# Side-chain edits in a minibinder against a bacterial nucleotidyl transferase domain

The target is a bacterial polymerase nucleotidyl transferase domain-containing protein.

Target sequence: MASPGSETEKIITRYCEQLKKMGIVVEQTILFGSHARREAREGSDIDLVIVSSAFKDMSTRERLELLGIAAARLWQPIEALGYTPEESAHVEPATFLENIMQTGIPMG

Starting binder: MSKNERIAVKNALQLAKIWMSDPDFPRERAEEHRDILYERAKDDPAVSALLRKLFPVIFERWEKWVKEEKAKQAAKKQ

Backbone model:
Amino acid sequence: MASPGSETEKIITRYCEQLKKMGIVVEQTILFGSHARREAREGSDIDLVIVSSAFKDMSTRERLELLGIAAARLWQPIEALGYTPEESAHVEPATFLENIMQTGIPMG
Amino acid sequence: MSKNERIAVKNALQLAKIWMSDPDFPRERAEEHRDILYERAKDDPAVSALLRKLFPVIFERWEKWVKEEKAKQAAKKQ
């Protein structure tokens, strides 16, 4: 399995640091989409799943808002989805999330 | 379009999707999101000009969408 580029890893690290400043301690990060498939082109989105217990009391909109603000503050084309550890562990079969958890690349 | 212009458009549209997840999303909060991007781009004249053209179009389309969604919600209560 090919690894994502070191620049992408650095961007993801900075994203997690930004999220921590905003109250979201990242417990797991999964890279998916074109970067995970080594099909990324210049300008491709960085597609991430962010797992954090901090999402427990947040609606889907609240999670997406926080994740989008973090991307904007970093000035990066990051498109992230947020789940709790419980949600990521109890994935319904044949769903988009199951595919990401099975085929995505865990990041540090 | 430059790399920074593409990033600006991407982030602006990503934020607009959040506004369109709830027809009651407050306009003040959407304006705060816009202002994050204005501040981030303030030292790049081309990107600043792009955002100043882009956001009015986004707000117009969002306002139209809100009216349509509220009409749908009213119909469901009937």
């Amino acid at each position: 399995m090919a690894s994502p580029g070191s620049e992408t890893e650095k961007i993801i690290t900075r994203y997690c640091e930004q999220l921590k400043k905003m109250g979201i301690v990242v417990e797991q990060t999964i890279l998916f989409g074109s970067h995970a498939r080594r099909e990324a082109r210049e300008g491709s989105d960085i597609d991430l799943v962010i797992v954090s217990s901090a999402f427990k009391d947040m609606s889907t909109r609240e999670r997406l808002e926080l994740l989008g603000i973090a991307a904007a503050r970093l000035w990066q084309p990051i498109e992230a989805l947020g789940y709790t550890p419980e949600e990521s562990a109890h994935v319904e079969p044949a769903t988009f999330l199951e595919n990401i958890m099975q085929t995505g690349i865990p990041m540090g | 379009m430059s790399k920074n212009e593409r990033i600006a458009v991407k982030n602006a549209l990503q934020l607009a999707k959040i506004w369109m997840s709830d027809p009651d999303f407050p306009r003040e909060r959407a304006e705060e999101h816009r202002d994050i991007l204005y501040e981030r781009a303030k030292d790049d004249p081309a990107v600043s000009a792009l955002l100043r053209k882009l956001f009015p179009v986004i707000f117009e389309r969002w306002e139209k969408w809100v009216k349509e969604e509220k009409a749908k919600q009213a119909a469901k209560k009937q």

All structures and outcomes described here are computed predictions, not experimental measurements.

## Trial 1: K10R, F25L, R40N

In the starting binder, the initial reference, Lys10 forms salt bridges with the target's Asp45 and Glu79, and Phe25 lies against its Arg61 and Glu65. The binder's Arg40 rests on target Trp75 and hydrogen-bonds to the Arg73 backbone.

The variant is predicted to bind far worse, and no reliable complex emerges. Asparagine may be too short to replace Arg40, but the edits cannot be judged separately.

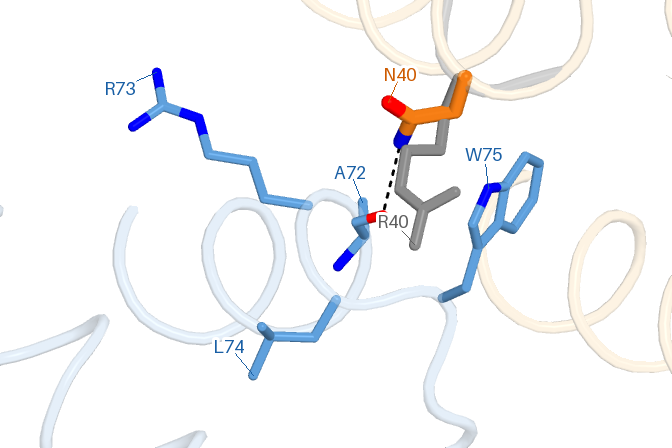
R40N near target Arg73 and Trp75, with the old side chain gray, the new one orange and target residues blue. The close-ups each come from a single predicted structure, whose polar contacts are dashed; only those that persist from model to model count as bonds in the text.

## Trial 2: Q14H, H33K

The binder's Gln14 hydrogen-bonds to the backbone of target Ile78, while its His33 hydrogen-bonds to target Glu65 and touches Ile69.

One would expect this variant to bind much more weakly than the reference. Its placement is too uncertain to reveal contacts, though either edit could upset hydrogen-bond geometry.

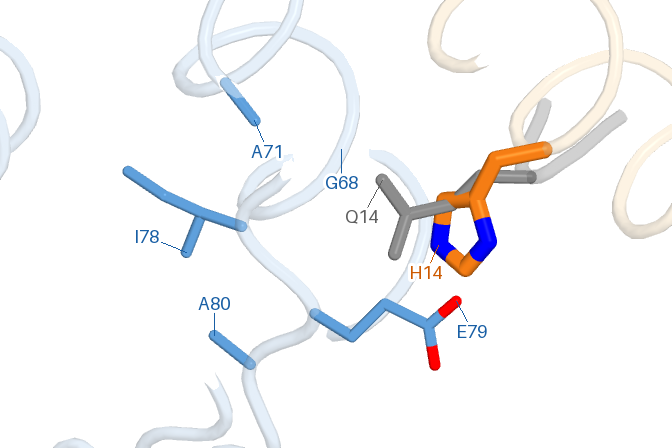
Q14H near target Ile78, Glu79 and Ala80.

## Trial 3: N11L, R40K

Asn11, on the binder's first helix, touches target Ala72. Arg40, on its second, meets target Trp75 and the Arg73 backbone.

This form is predicted to grip the target more tightly and becomes the reference. Lys40 preserves the arginine's contacts, while Leu11 nestles against target Ala71, Ala72 and Trp75. A better hydrophobic match probably outweighs the loss of the bridge from binder Lys10 to target Glu79, although neither edit is tried alone.

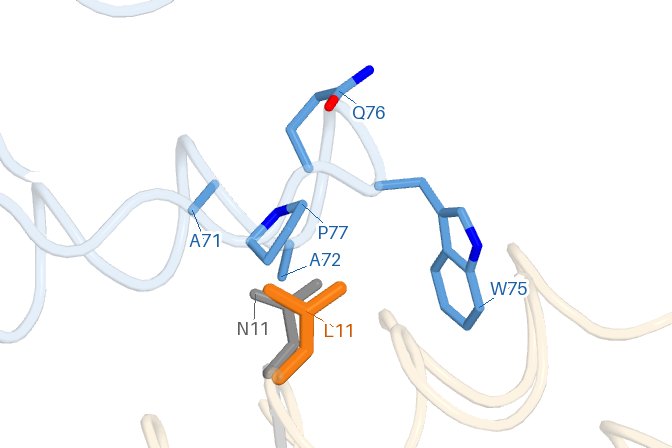
N11L beside target Ala71, Ala72 and Trp75.

## Trial 4: A8L, Q14Y, F25Y

The binder's Ala8 touches target Trp75, Gln14 meets Ile78 and Glu79, and Phe25, in a loop, lies against Arg61 and Glu65.

Binding by the variant is predicted to trail that of the reference. Leu8 still touches Trp75, and Tyr25 adds a hydrogen bond to Glu65. Tyr14 trades the Ile78 bond for bonds to the target backbone at Leu64 and Ala80. These gains do not explain the decline, which may reflect crowding by larger side chains.

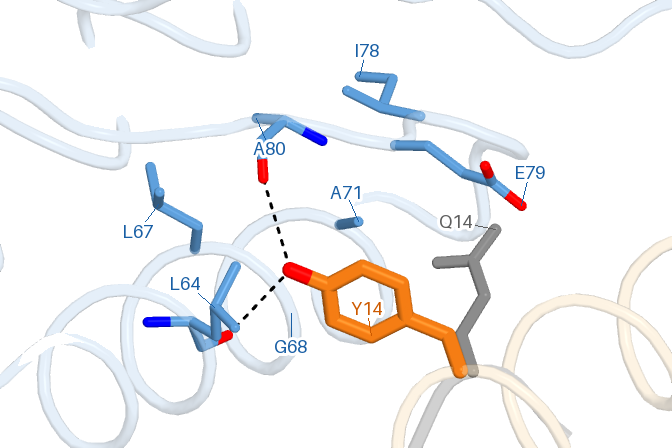
Q14Y among target Leu64, Gly68, Ile78, Glu79 and Ala80.

## Trial 5: I7F, I18E, F25L

These edits replace hydrophobic binder residues: Ile7 against target Trp75 and Pro77, Ile18 against Leu64 and Glu65, and Phe25 against Arg61 and Glu65.

The variant is expected to bind far worse, and its position on the target is unresolved. Glu18 is a plausible cause, since it would put negative charge beside a leucine and another glutamate.

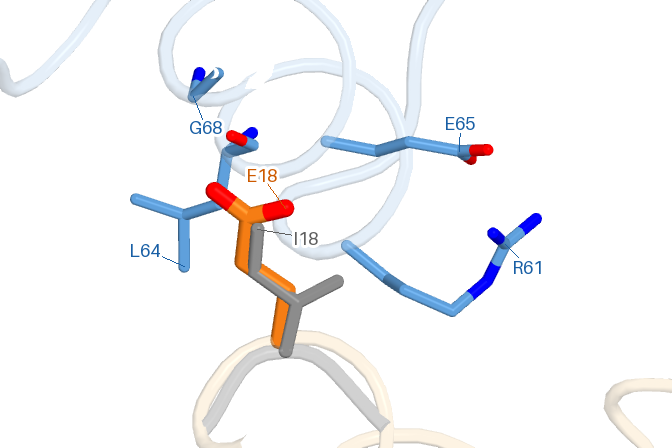
I18E near target Arg61, Leu64 and Glu65.

## Trial 6: A8V, K10F, L15R

The binder's Ala8 touches target Trp75, and Lys10 pairs with Asp45 and hydrogen-bonds to the Gly43 backbone. Binder Leu15 only grazes target Gly68, Ile69 and Ala72.

One would expect weaker binding than with the reference. Val8 stays on Trp75, and Phe10 rests against target Asp45, Pro77 and Ile78 but cannot form a salt bridge. Arg15 brings charge to the nonpolar surface of Gly68 and Ile69. Both charge changes may be costly.

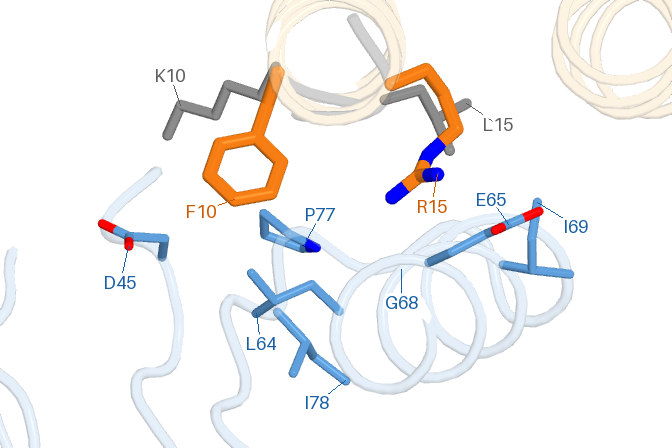
K10F and L15R near target Asp45, Gly68, Ile69 and Pro77.

## Trial 7: Q14R, I36Y

Binder Gln14 bonds to the target's Ile78 backbone and touches Glu79. Ile36, on the second helix, sits against target Ala72.

This form is predicted to grip much less tightly. Arg14 bonds instead to the target's Ala80 backbone, and Tyr36 reaches Ala72 and Arg73. Elsewhere, binder Asn4 loses its hydrogen bond to Trp75 and binder Leu37 leaves Ala72, suggesting that added bulk displaces neighbouring contacts.

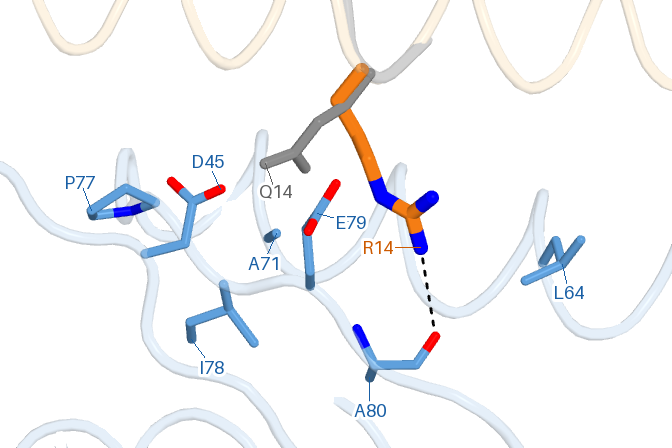
Q14R near target Ile78, Glu79 and Ala80.

## Trial 8: F25V, I36Y

The binder's Phe25 covers target Arg61 and Glu65, and its Ile36 touches Ala72.

Predicted binding falls far behind that of the reference. The smaller Val25 scarcely reaches Arg61. Tyr36 again meets Ala72 and Arg73 while binder Leu37 loses Ala72, a repetition that points to the ring as an obstacle.

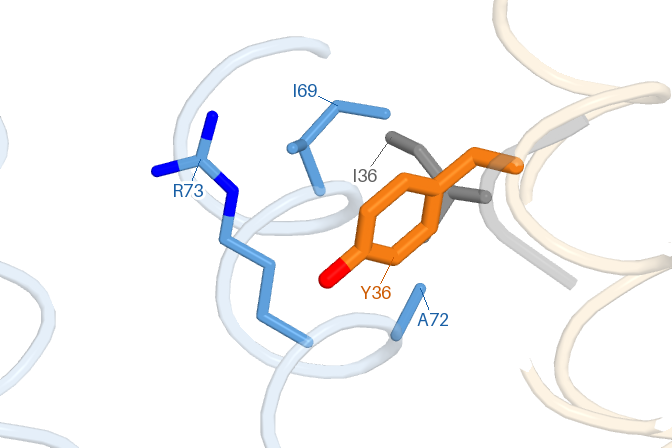
I36Y beside target Ile69, Ala72 and Arg73.

## Trial 9: Q14N, I18A, S21Q

Along the binder's first helix, Gln14 meets target Ile78 and Glu79, Ile18 touches Leu64 and Glu65, and Ser21 just brushes Arg61.

The variant is predicted to bind better and becomes the reference. Asn14 and Ala18 keep their predecessors' contacts with less bulk, while Gln21 extends to target Thr60, Arg61 and Leu64. Binder Lys17 gains a salt bridge to target Glu79, and binder Leu15 settles against Ile69. Together, the edits may seat the helix more snugly.

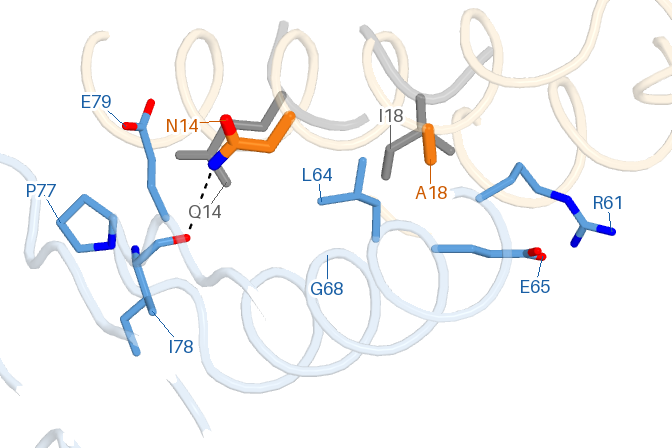
I18A and Q14N near target Leu64, Glu65, Ile78 and Glu79.

## Trial 10: L15Y, K17V

Binder Leu15 lies against target Gly68 and Ile69, and binder Lys17 pairs with Glu79.

One would expect much weaker binding than with the reference. Val17 has no lasting target contact, and Tyr15 spreads onto Glu65. Binder Ile7, Asn14 and Ala18 each lose a contact. Despite new salt bridges elsewhere, the missing lysine and the larger ring may unsettle the first helix.

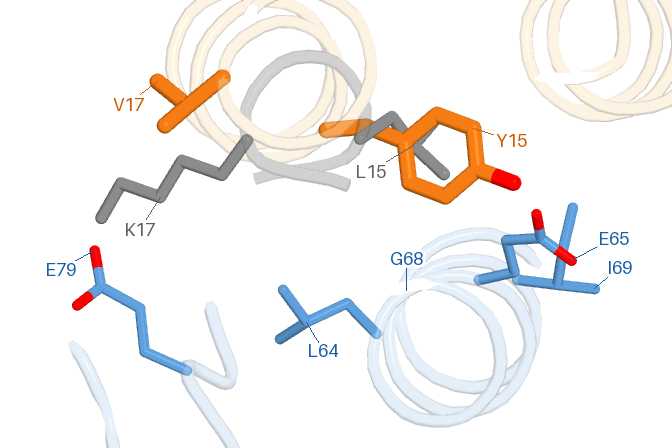
L15Y and K17V near target Glu65, Gly68, Ile69 and Glu79.

## Trial 11: F25L, R29Q

The binder's Phe25 touches target Arg61 and Glu65. Its Arg29 pairs with Glu65 but lies near the like-charged Arg61.

This form is predicted to grip about as tightly, so the reference stays. Leu25 retains Arg61, Gln29 hydrogen-bonds to Glu65, and binder Asp22 gains a salt bridge to Arg61. Reduced repulsion may offset the lost contacts. The tolerance of F25L here suggests that its companion edits drive the declines in trials 1 and 5.

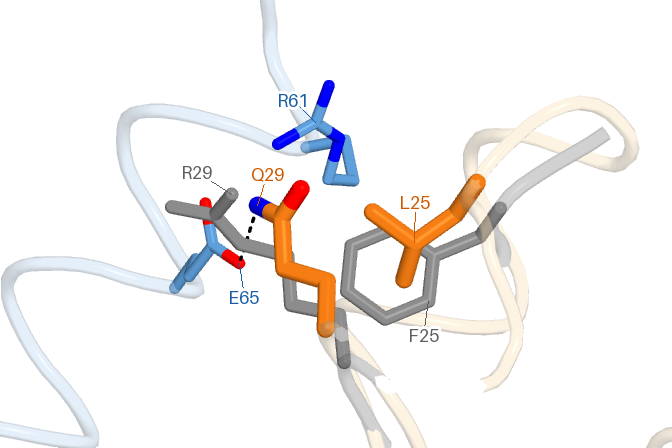
F25L and R29Q beside target Arg61 and Glu65.

## Trial 12: K10R, N14G

Binder Lys10 pairs with target Asp45, while Asn14 bonds to the Ile78 backbone and touches Glu79.

Predicted binding resembles that of the reference, which is retained. Arg10 keeps the salt bridge, but Gly14 makes no persistent contact, so the Ile78 bond appears dispensable here. The tolerance of K10R also leaves R40N as the main suspect in trial 1, though on a different background.

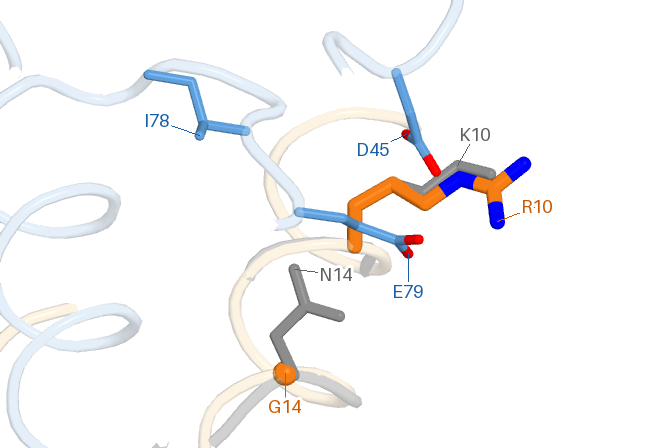
K10R and N14G near target Asp45, Ile78 and Glu79.

## Trial 13: H33R, K40T

The binder's His33 hydrogen-bonds to target Glu65 and touches Ile69. Its Lys40 rests on Trp75 and bonds to the Arg73 backbone.

The variant is predicted to bind far worse, even though Arg33 forms a salt bridge with Glu65. Thr40 touches Trp75 but loses the backbone bond, presumably for lack of reach, and binder Asn4 loses its bond to Trp75. A loosened hold around the tryptophan may be responsible.

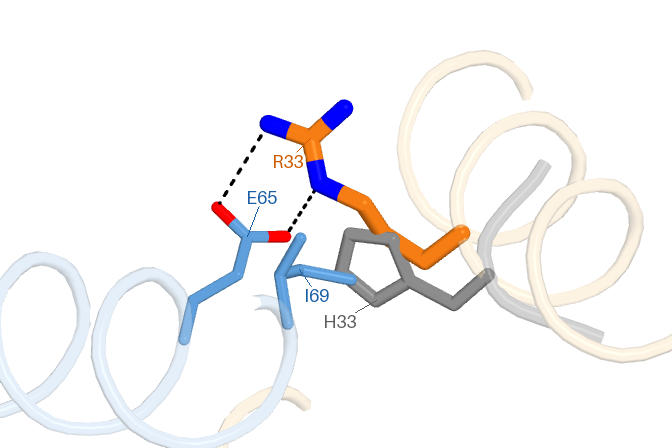
H33R beside target Glu65 and Ile69.

## Trial 14: I7V, L11F, A18G

Binder Ile7 touches target Trp75 and Pro77, Leu11 fits against Ala71, Ala72 and Trp75, and Ala18 meets Leu64 and Glu65.

One would expect much weaker binding than with the reference, and no dependable arrangement is found. Phe11 may be too large, Val7 offers less surface, and Gly18 may destabilize the helix.

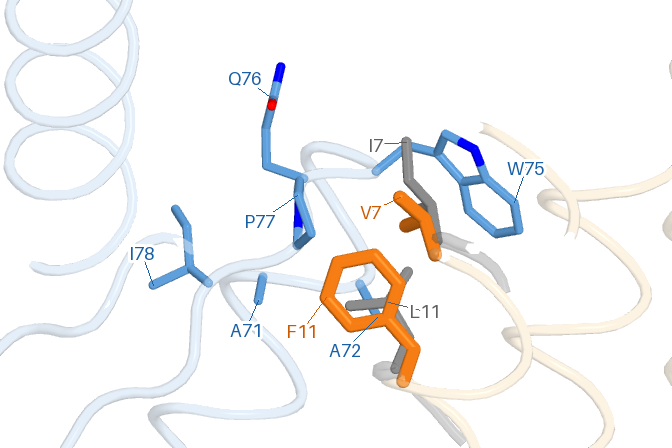
L11F and I7V near target Ala72, Trp75 and Pro77, with the variant laid onto the earlier design's pose.

## Trial 15: A8I, L11M, N14S

The binder's Ala8 and Leu11 both touch target Trp75, with Leu11 also covering Ala71 and Ala72. Binder Asn14 meets Ile78 and Glu79.

This form is predicted to grip much less tightly, with no trustworthy placement. Since even glycine is tolerated at position 14, an altered fit around Trp75 seems the likelier cause.

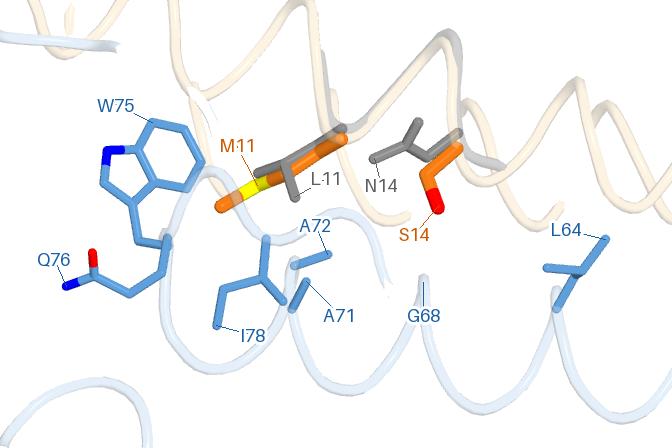
L11M and N14S near target Ala71, Ala72, Trp75 and Ile78.

## Trial 16: I7F, I36F, K40Y

Binder Ile7 touches target Trp75 and Pro77, Ile36 only skims Ile69 and Ala72, and Lys40 meets Trp75 and the Arg73 backbone.

Predicted binding lags far behind that of the reference. Phe7 keeps the isoleucine's contacts, but Tyr40 loses the backbone bond, and binder Asn4 loses its bond to Trp75. Phe36 reaches Ala72 and Arg73 while binder Leu37 leaves Ala72, again suggesting crowding by a ring.

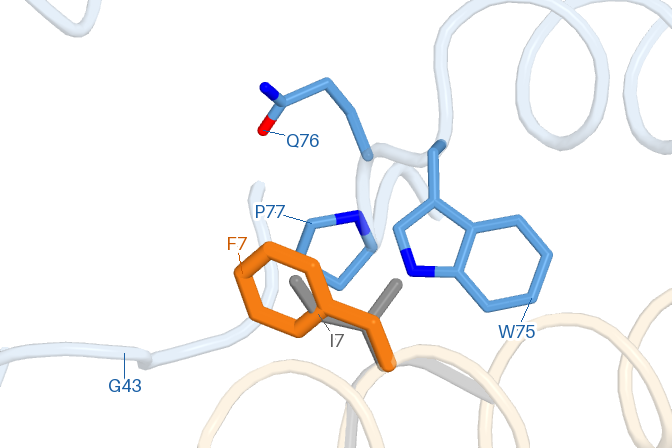
I7F beside target Trp75, Gln76 and Pro77.

## What the target wants from a binder

The best design comes from trial 9 and carries N11L, Q14N, I18A, S21Q and R40K. It has a confidently modelled interface and is predicted to bind better than the starting binder.

Final binder: MSKNERIAVKLALNLAKAWMQDPDFPRERAEEHRDILYEKAKDDPAVSALLRKLFPVIFERWEKWVKEEKAKQAAKKQ

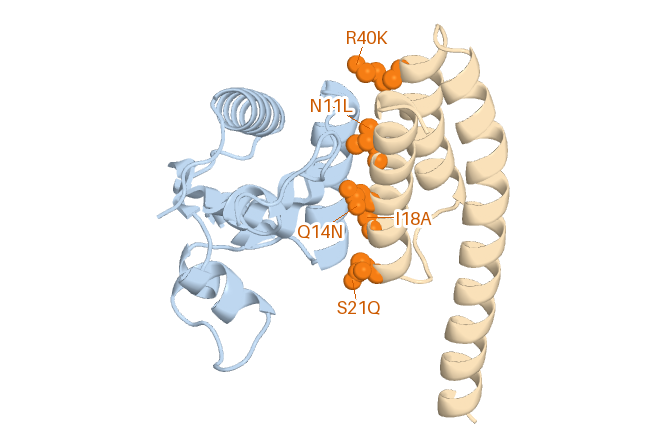
The whole final complex, with the target pale blue, the binder pale orange and the side chains that differ from the start as orange spheres.

The predictions favor a close, largely aliphatic fit around the target's Trp75 and Ala72, supplied by binder Ile7, Ala8, Leu11, Leu37 and Val47, with a hydrogen bond from Asn4. Binder position 40 appears to need lysine or arginine to reach the Arg73 backbone.

Further along the binder's first helix, they favor compact residues at 14 and 18, leucine at 15 and glutamine at 21. Positive charges at 10 and 17 complement target Asp45 and Glu79. Near target Arg61 and Glu65, histidine is preferred at binder position 33, while Leu25 with Gln29 serves about as well as Phe25 with Arg29.

The predictions argue against aromatic rings at binder positions 7, 11, 14 and 36, larger residues at 8, and charge at 15 or 18. Because every trial combines edits, these preferences remain inferences.